The target is an iron-sulfur cluster assembly accessory protein from Chloroflexota, or possibly one domain of it: MAETPTVEPIVRFTDEAYAKLSEIISGHANPVAGLRLQITSREGGQFHHLLSLVEDGAQAEGDLKIEAGDICVFTDQRSAPYLRNVEVHYFEEGDERGLEFRNPNPLWTDPREFQIQDLFDQFINPQISAHGGRIELIAVEGRTAYVEFSGGCVGCGMINVTLQQGVEVAVKENVPDIDQIVDATDHNSGTNPYYQPSKK

The starting binder is a nanobody (VHH): EVKLVESGGGLVQPGGSLRLSCAASGSISITYIMGWYRQTPGKQRDLVADIRSNGSTNYGDSVKGRFTISRDNTKNTVYLQMNSLKPEDTAVYYCYGFFENFRRYWGQGTQVTVSS

This is the structural model for those sequences.
């Protein structure tokens, strides 16, 4: 049985975040293995994060363990390079409560990632936005680009195969060392992240 | 999106009882904390009671012994039984929930008036 490897990106919790998260963990009906922290998008030129509770036995296959002090934190392999020195804060501003993610990492660590997103923003998104659609790059891993479709194309639960093939051709022609595009869109977003990152 | 809907408020005589309920609806799978705050004009919302999914509770000092909070995790619903009501309990009562995205959501509020 493989252990979840520990990765050097170190996440910190402010005292306020640690106190609130510890309260939630200790008050949970089932045993808790830790938290899961993911990068879900870069929409609007900023990281969007998801923090979720992980019950014992619910750890995702292939997840990495992050150093985070007394709280166990997991992440997926695509998020890990972008979680170095992230600070998680819990804020209370008037009647509002929530998490703030202070992420100092560059939005993209692989030059191909910038090239792909620029291609999307310059040529593809203007064409599909007229129908309420949008494509975003999630990550490049090896020679594969993982993408997410949102807006009108997510609402019908289908991905237009012709659109995906067209995107794949455009990327392969304009970005070196990419062989395929994989649609990683969460078509069941109702069971996925409910939290929108707060803006600073 | 998550929505909290309160019911059960109203006008009651001193010494009387009311039972509030609040149901969470929308795309939610985990509800960490649910509870109630109350607010009188010109003041901040004060904690009345909250309850965690393991059943542990927390009460404001002014309501201990008179109010009882409970929850039904299968319905994402929280209940507040309010007994021995006093005029000082008059307020707008807000349901709140703390869900899997670690944000606090508020209901619209329901008026409770304790008056002879």
């Amino acid at each position: 049985m493989a252990e979840t490897p520990t990765v050097e990106p170190i996440v910190r919790f402010t005292d306020e975040a640690y106190a609130k998260l510890s309260e939630i963990i200790s008050g949970h009906a089932n045993p808790v293995a830790g938290l899961r922290l993911q990068i879900t998008s870069r929409e609007g030129g900023q990281f969007h994060h998801l923090l979720s509770l992980v019950e014992d036995g619910a750890q995702a296959e292939g997840d990495l363990k992050i150093e985070a002090g007394d709280i166990c934190v997991f992440t997926d392999q695509r998020s890990a390079p972008y979680l170095r020195n992230v600070e998680v804060h819990y804020f209370e501003e008037g009647d509002e409560r929530g998490l703030e993610f202070r992420n100092p990492n560059p939005l993209w660590t692989d030059p191909r990632e910038f090239q792909i997103q620029d291609l999307f923003d310059q040529f593809i998104n203007p064409q599909i936005s007229a129908h309420g659609g949008r494509i975003e790059l999630i990550a490049v891993e090896g020679r594969t680009a993982y993408v997410e479709f949102s807006g009108g194309c997510v609402g019908c639960g289908m991905i237009n195969v012709t659109l995906q093939q067209g995107v794949e051709v455009a990327v392969k022609e304009n970005v070196p060392d990419i062989d395929q595009i994989v649609d990683a869109t969460d078509h069941n977003s109702g069971t996925n992240p409910y939290y929108q990152p707060s803006k600073k | 999106e998550v929505k909290l809907v309160e019911s059960g408020g109203g006008l009651v005589q001193p010494g009387g009882s009311l039972r509030l309920s609040c149901a969470a609806s929308g795309s939610i799978s985990i509800t960490y904390i649910m509870g109630w705050y109350r607010q009188t004009p010109g003041k901040q919302r004060d904690l009345v009671a909250d309850i965690r999914s393991n059943g542990s509770t927390n009460y404001g000092d002014s309501v201990k012994g008179r109010f009882t909070i409970s929850r039904d995790n299968t319905k994402n619903t929280v209940y507040l039984q309010m007994n021995s009501l006093k005029p000082e309990d008059t307020a707008v009562y807000y349901c709140y929930g703390f869900f899997e995205n670690f944000r606090r959501y508020w209901g619209q509020g329901t008026q409770v008036t304790v008056s002879s």

The site on the target combines a helix carrying K20, L21, E23, I24, S26 and G27, the loop after it at H28 and A29, and strands that include H49 to L53, Y90, R97, L99 and F101, with D95 in a connecting loop. The nanobody meets it with its binding loops, CDR1, CDR2 and CDR3. Residues are numbered sequentially along each chain, not by an antibody scheme.

Every structure and outcome here is a computed prediction, with no binding measurement behind it. Each trial makes one edit to the parent sequence, the best design so far, and is judged against it.

Trial 1: What does F98K, a lysine in place of a CDR3 phenylalanine, do?

Result: The edit is predicted to be very harmful. The phenylalanine ring rests against target K20, I24 and Y90, whereas the lysine variant has no reliable placement on the target. Losing the ring and bringing a positive charge near target K20 probably both count against it.

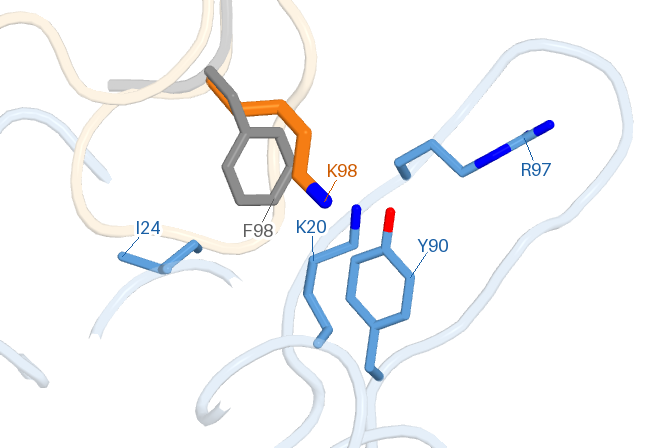
F98K laid onto the parent's pose, with the old side chain in gray, the new one in orange and target K20, I24, Y90 and R97 in blue. The close-ups each come from a single predicted structure, whose polar contacts are dashed; the text counts only contacts that most of the models share.

Trial 2: How does I33V, in CDR1, fare?

Result: It is predicted to be severely harmful. The isoleucine only grazes target E23, yet shortening it by one carbon leaves the binding arrangement uncertain. The contacts do not explain so large an effect.

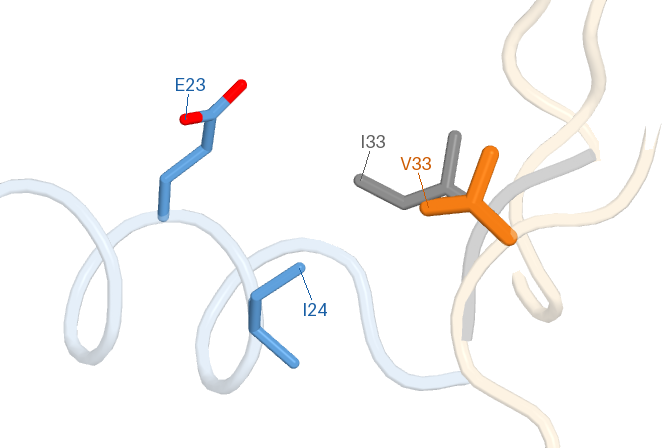
I33V beside target E23 and I24.

Trial 3: What about Y32Q, one position earlier in CDR1?

Result: Glutamine here is predicted to be very harmful. The tyrosine lies against target I24 and L53, spanning helix and strand, and the variant yields no dependable complex. A flexible, polar side chain is likely a poor cover for these hydrophobic residues compared with a broad ring.

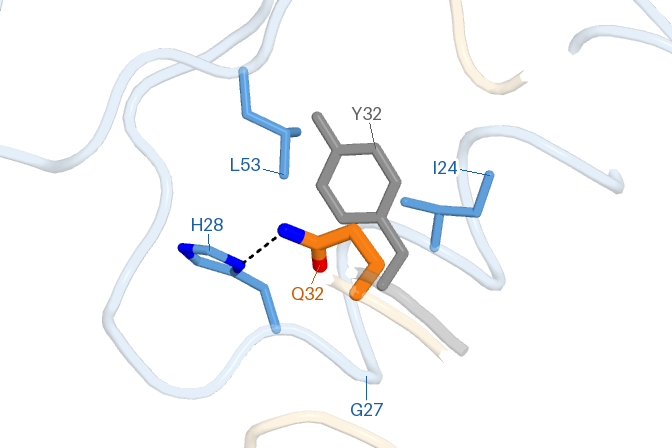
Y32Q with target I24, G27, H28 and L53.

Trial 4: What happens with N101M, which puts a methionine in CDR3?

Result: This is predicted to be strongly harmful. The asparagine has no consistent partner on the target in the starting design, but with methionine the nanobody can no longer be placed with confidence. The starting contacts offer no reason why.

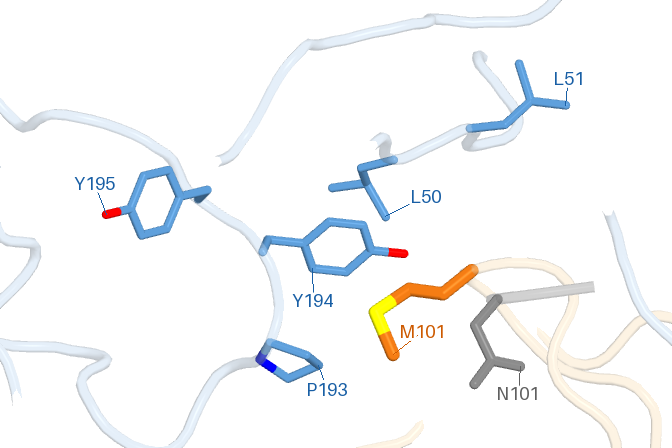
N101M with target L50, L51, P193, Y194 and Y195.

Trial 5: What comes of F102L, a leucine for a phenylalanine in CDR3?

Result: The edit is predicted to be helpful, and it joins the parent sequence. The phenylalanine sits among target L21, I24, L51 and L99. Leucine stays in this hydrophobic patch, trading target L51 for Y90, and the nanobody shifts. Binder I30 now meets target S52, binder Y32 hydrogen-bonds to target E23, and binder F98 reaches target R97. In exchange, binder Y32 leaves target L53, binder R52 leaves target G27, and binder N54 loses its hydrogen bond to the backbone of target S26. The smaller side chain may let CDR3 settle more comfortably while still filling the patch.

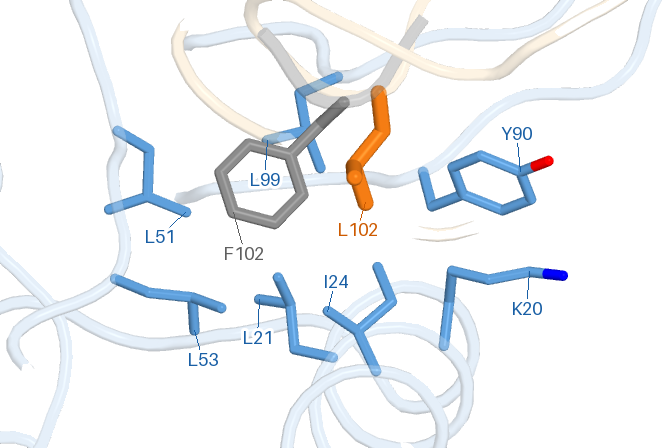
F102L among target K20, L21, I24, L51, L53, Y90 and L99.

Trial 6: How does CDR3 take to N101V?

Result: Valine is predicted to be very harmful. In the new parent sequence, binder N101 is closely engaged with the target strands. It hydrogen-bonds to the backbone of H49 and L51, pairs its own backbone with that of L99, and lies against L50, L99 and F101. The valine variant finds no convincing fit. An asparagine amide can both donate and accept hydrogen bonds, which suits exposed backbone, and valine's side chain can do neither.

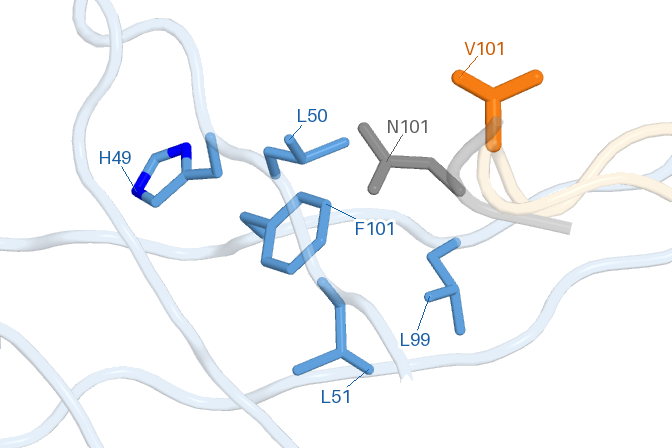
N101V overlaid on the parent's pose, with target H49, L50, L51, L99 and F101.

Trial 7: What is the effect of N54Y, in CDR2?

Result: It is predicted to be highly harmful. The asparagine sits against target G27 at the end of the helix, and with tyrosine the complex becomes uncertain. Glycine has no side chain and allows a very close approach, so there may be too little room for a large ring.

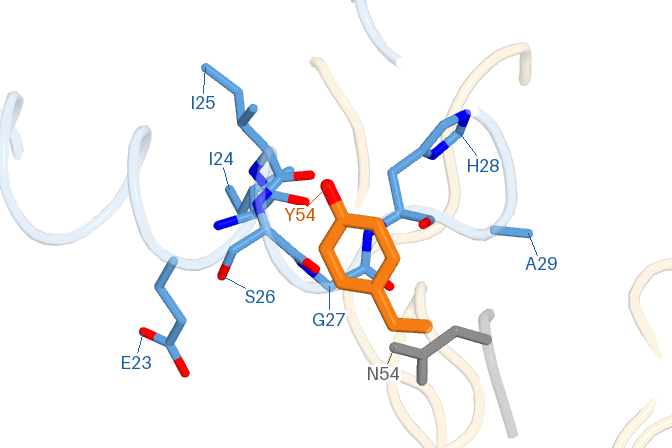
N54Y laid onto the parent's pose, beside target residues E23 through A29.

Trial 8: What does a small polar residue do in CDR3, as N101S?

Result: Serine is predicted to be very harmful. The asparagine's hydrogen bonds to the backbone of target H49 and L51 give way to a complex with no clear arrangement. Polarity alone seems insufficient, perhaps because a hydroxyl lacks the reach and geometry of the amide.

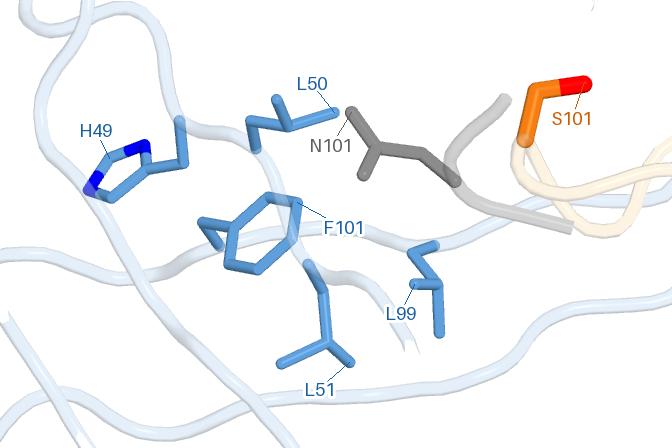
N101S with target H49, L50, L51, L99 and F101.

Trial 9: How does R52Q, in CDR2, turn out?

Result: The change is predicted to be severely harmful. The arginine forms a salt bridge with target E23 on the helix, and the glutamine variant has no trustworthy position on the target. Glutamine is shorter and neutral, so the lost charge pair is the likely cause.

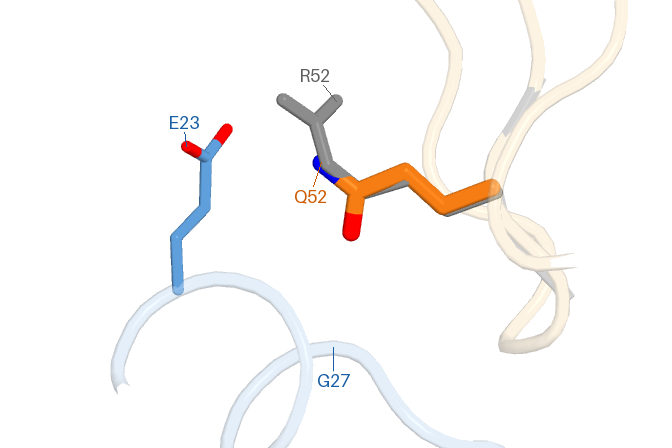
R52Q superimposed on the parent's pose, with target E23 and G27.

Trial 10: What follows from E100M, in CDR3?

Result: Methionine is predicted to be very harmful here. The binder's glutamate leans on target L50, so a hydrophobic replacement might look like a natural match, yet no reliable complex emerges. That contact does not account for the outcome.

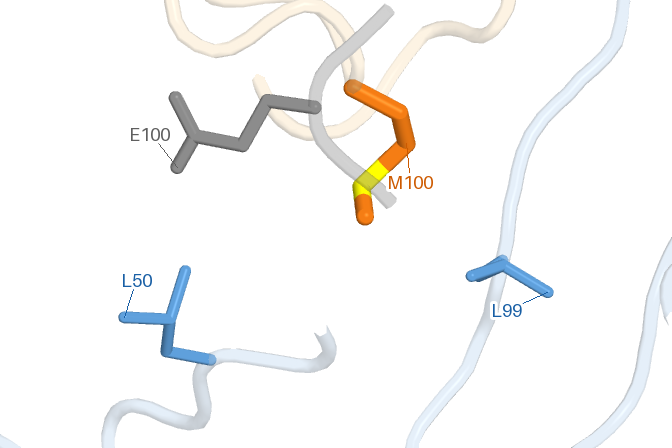
E100M near target L50 and L99.

Trial 11: What does Y32R do in CDR1?

Result: It is predicted to be strongly harmful. In this parent sequence the tyrosine hydrogen-bonds to target E23 and rests against both E23 and I24. Arginine could in principle pair with that glutamate, but the variant has no well-defined fit. Together with Y32Q, this suggests that the ring's shape and hydrophobic surface matter more than an offer of polar contacts.

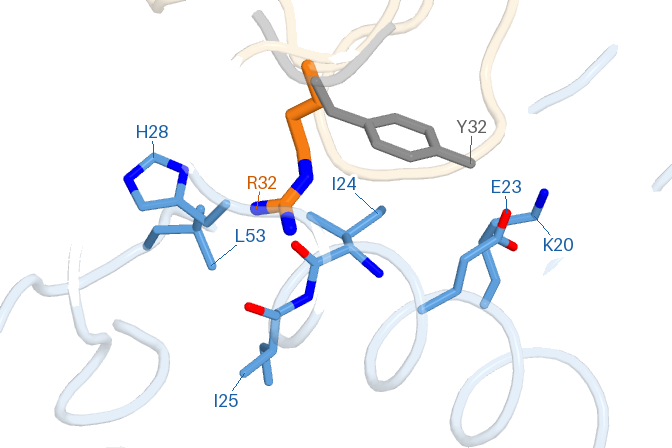
Y32R laid onto the parent's pose, with target K20, E23, I24, H28 and L53.

Trial 12: How does N101L fare in CDR3?

Result: Leucine is predicted to be very harmful. It is close to asparagine in size, but its side chain cannot hydrogen-bond to the backbone of target H49 and L51, and the nanobody's placement becomes unreliable. Matching the shape appears not to be enough, even with hydrophobic target L50, L99 and F101 close by.

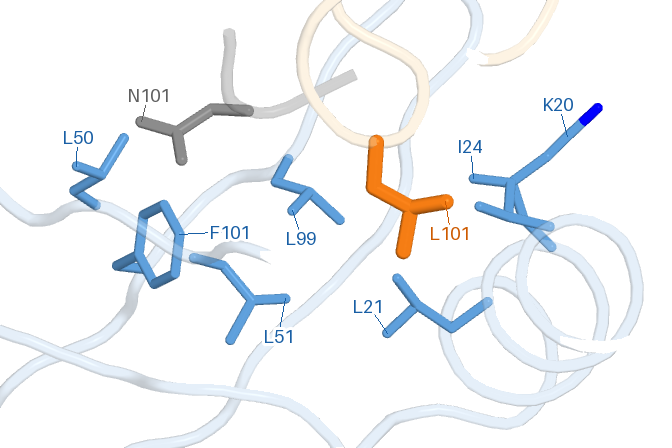
N101L overlaid on the parent's pose, with target residues including L50, L51, L99 and F101.

Trial 13: And N101K, at the same position?

Result: This edit is predicted to be highly harmful. Where asparagine ties CDR3 to the target strands, lysine gives no credible arrangement. Its long, charged side chain can donate hydrogen bonds but cannot accept them, which again points to a need for the compact amide.

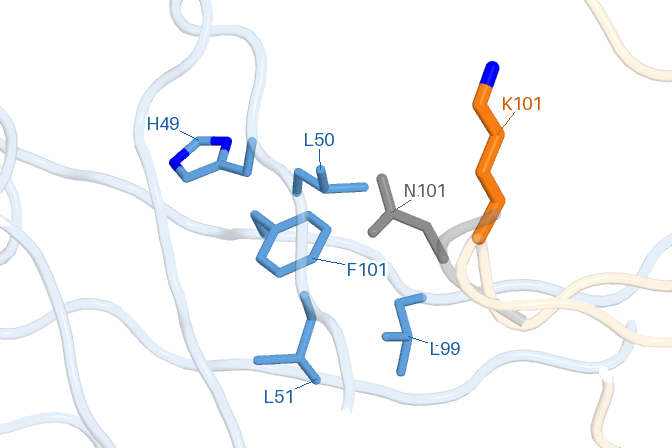
N101K superimposed on the parent's pose, with target H49, L50, L51, L99 and F101.

Trial 14: What happens with R104W, toward the end of CDR3?

Result: Tryptophan is predicted to be harmful, though less so than the earlier losing edits. The arginine hydrogen-bonds to the backbone of target D95 and lies along target R97, despite their like charges. Tryptophan keeps contact with R97 and adds target K20 and Y90, but gives up the hydrogen bond.

The nanobody also moves. Binder Y32 gains target H28 and L53 while losing its hydrogen bond to E23, and binder Y37 meets target R97. Binder I30 and F98 part from target S52 and R97, respectively. Relieving the charge repulsion apparently does not repay the lost bonds and the rearrangement.

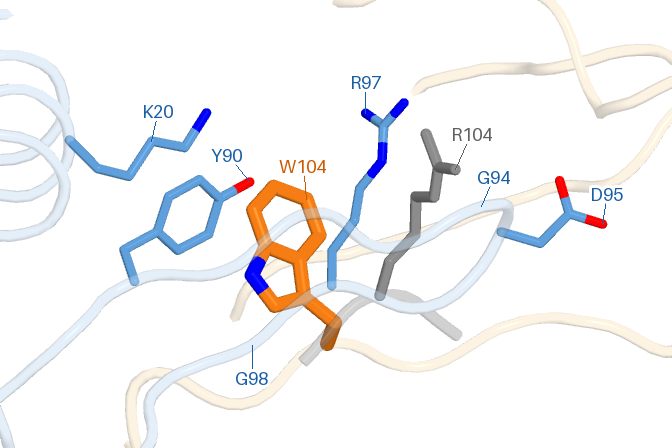
R104W with target K20, Y90, D95 and R97.

Trial 15: What is the effect of L102A, in CDR3?

Result: Alanine is predicted to be very harmful. The leucine nestles among target L21, I24, Y90 and L99, and cutting it back to a methyl group leaves no dependable complex. Going smaller than phenylalanine helps in the case of leucine, but alanine probably leaves too much of the patch unfilled.

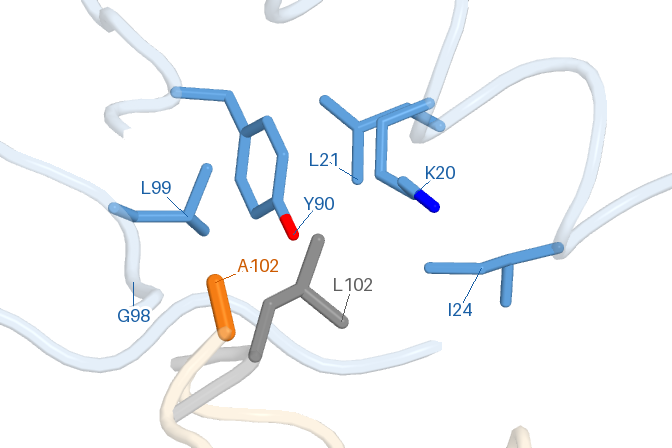
L102A laid onto the parent's pose, with target K20, L21, I24, Y90 and L99.

Trial 16: What comes of I30E, which puts a glutamate in CDR1?

Result: The edit is predicted to be helpful, so the parent sequence now carries I30E and F102L. The isoleucine rests on target S52 and L53, while the glutamate merely brushes target H28. Its neighbours adjust: binder Y32 regains target L53 and drops its hydrogen bond to E23, binder I33 meets target I24, and binder R52 returns to target G27. The benefit may come from this closer seating on the helix, with a water-friendly residue at a position that has largely left the interface.

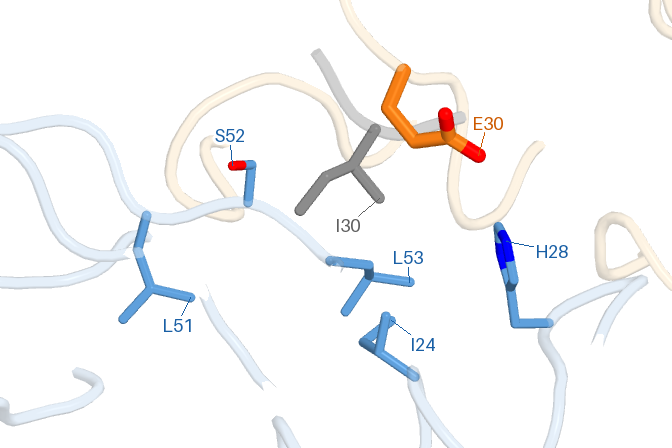
I30E with target I24, H28, L51, S52 and L53.

Trial 17: How does L102I, a swap between isomers in CDR3, turn out?

Result: It is predicted to be severely harmful. The leucine now touches target K20, L21, I24, Y90 and L99, but the isoleucine variant cannot be positioned reliably. Isoleucine has the same volume and branches closer to the backbone, so the patch seems to select for shape as well as hydrophobicity.

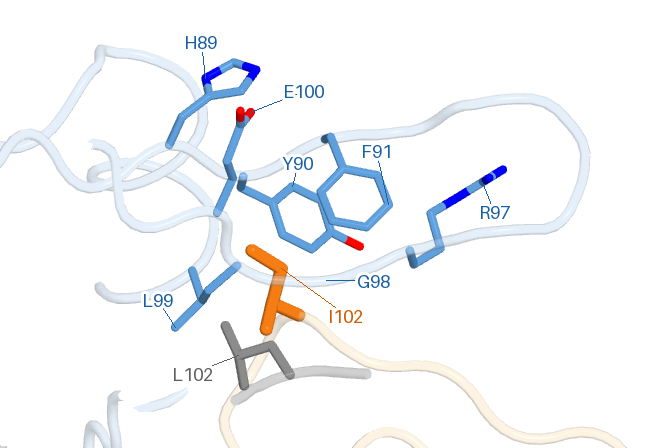
L102I overlaid on the parent's pose, with target Y90, F91, R97, G98 and L99.

Trial 18: What does F98Y, which adds a hydroxyl to a CDR3 ring, do?

Result: Tyrosine is predicted to be helpful, and it is carried forward. The phenylalanine lies against target K20, Y90 and R97, and the tyrosine keeps K20 and R97. No new hydrogen bond appears at this position, so the contacts leave the gain partly unexplained. A ring with a polar tip may suit these long, positively charged neighbours, whereas the lysine of trial 1 offers no ring and a like charge.

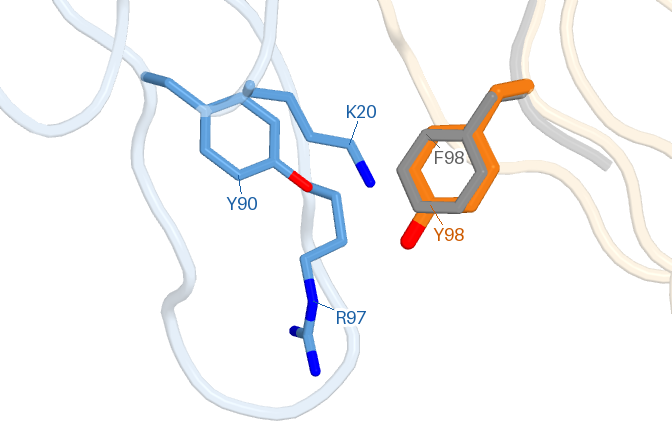
F98Y with target K20, Y90 and R97.

The best design overall combines I30E, F98Y and F102L. It is predicted to be far better than the starting nanobody, and its interface is modelled with confidence.

Its sequence is: EVKLVESGGGLVQPGGSLRLSCAASGSISETYIMGWYRQTPGKQRDLVADIRSNGSTNYGDSVKGRFTISRDNTKNTVYLQMNSLKPEDTAVYYCYGYFENLRRYWGQGTQVTVSS

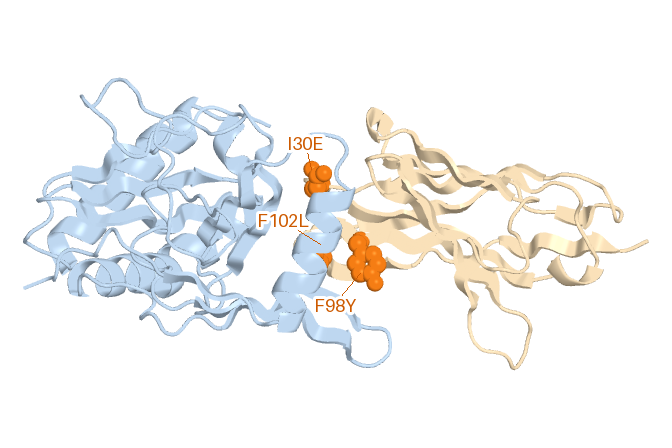
The whole final complex, with the target in pale blue, the binder in pale orange and the side chains that differ from the start as orange spheres.

Against this target, the predictions favor a CDR3 that joins hydrophobic packing to backbone hydrogen bonding. Binder position 102 does best with leucine, fitted among target L21, I24, Y90 and L99. Binder position 101 calls for asparagine, which bonds to the strand backbone at target H49, L51 and L99. An aromatic ring at binder position 98, preferably tyrosine, lies against target K20 and R97, and arginine at binder position 104 reaches the backbone of target D95.

Along the helix, the predictions favor binder Y32 over target I24 and L53, binder R52 paired with target E23, and a compact binder N54 beside target G27. They also prefer glutamate to isoleucine at binder position 30, and keep binder I33 and E100 for reasons the contacts leave unclear.

The edits they disfavor are those that remove the rings at binder positions 32 and 98, break the salt bridge, replace the amide at 101, or put bulky aromatics at 54 or 104. Even conservative swaps deserve caution, since I33V and L102I are both predicted to be very harmful.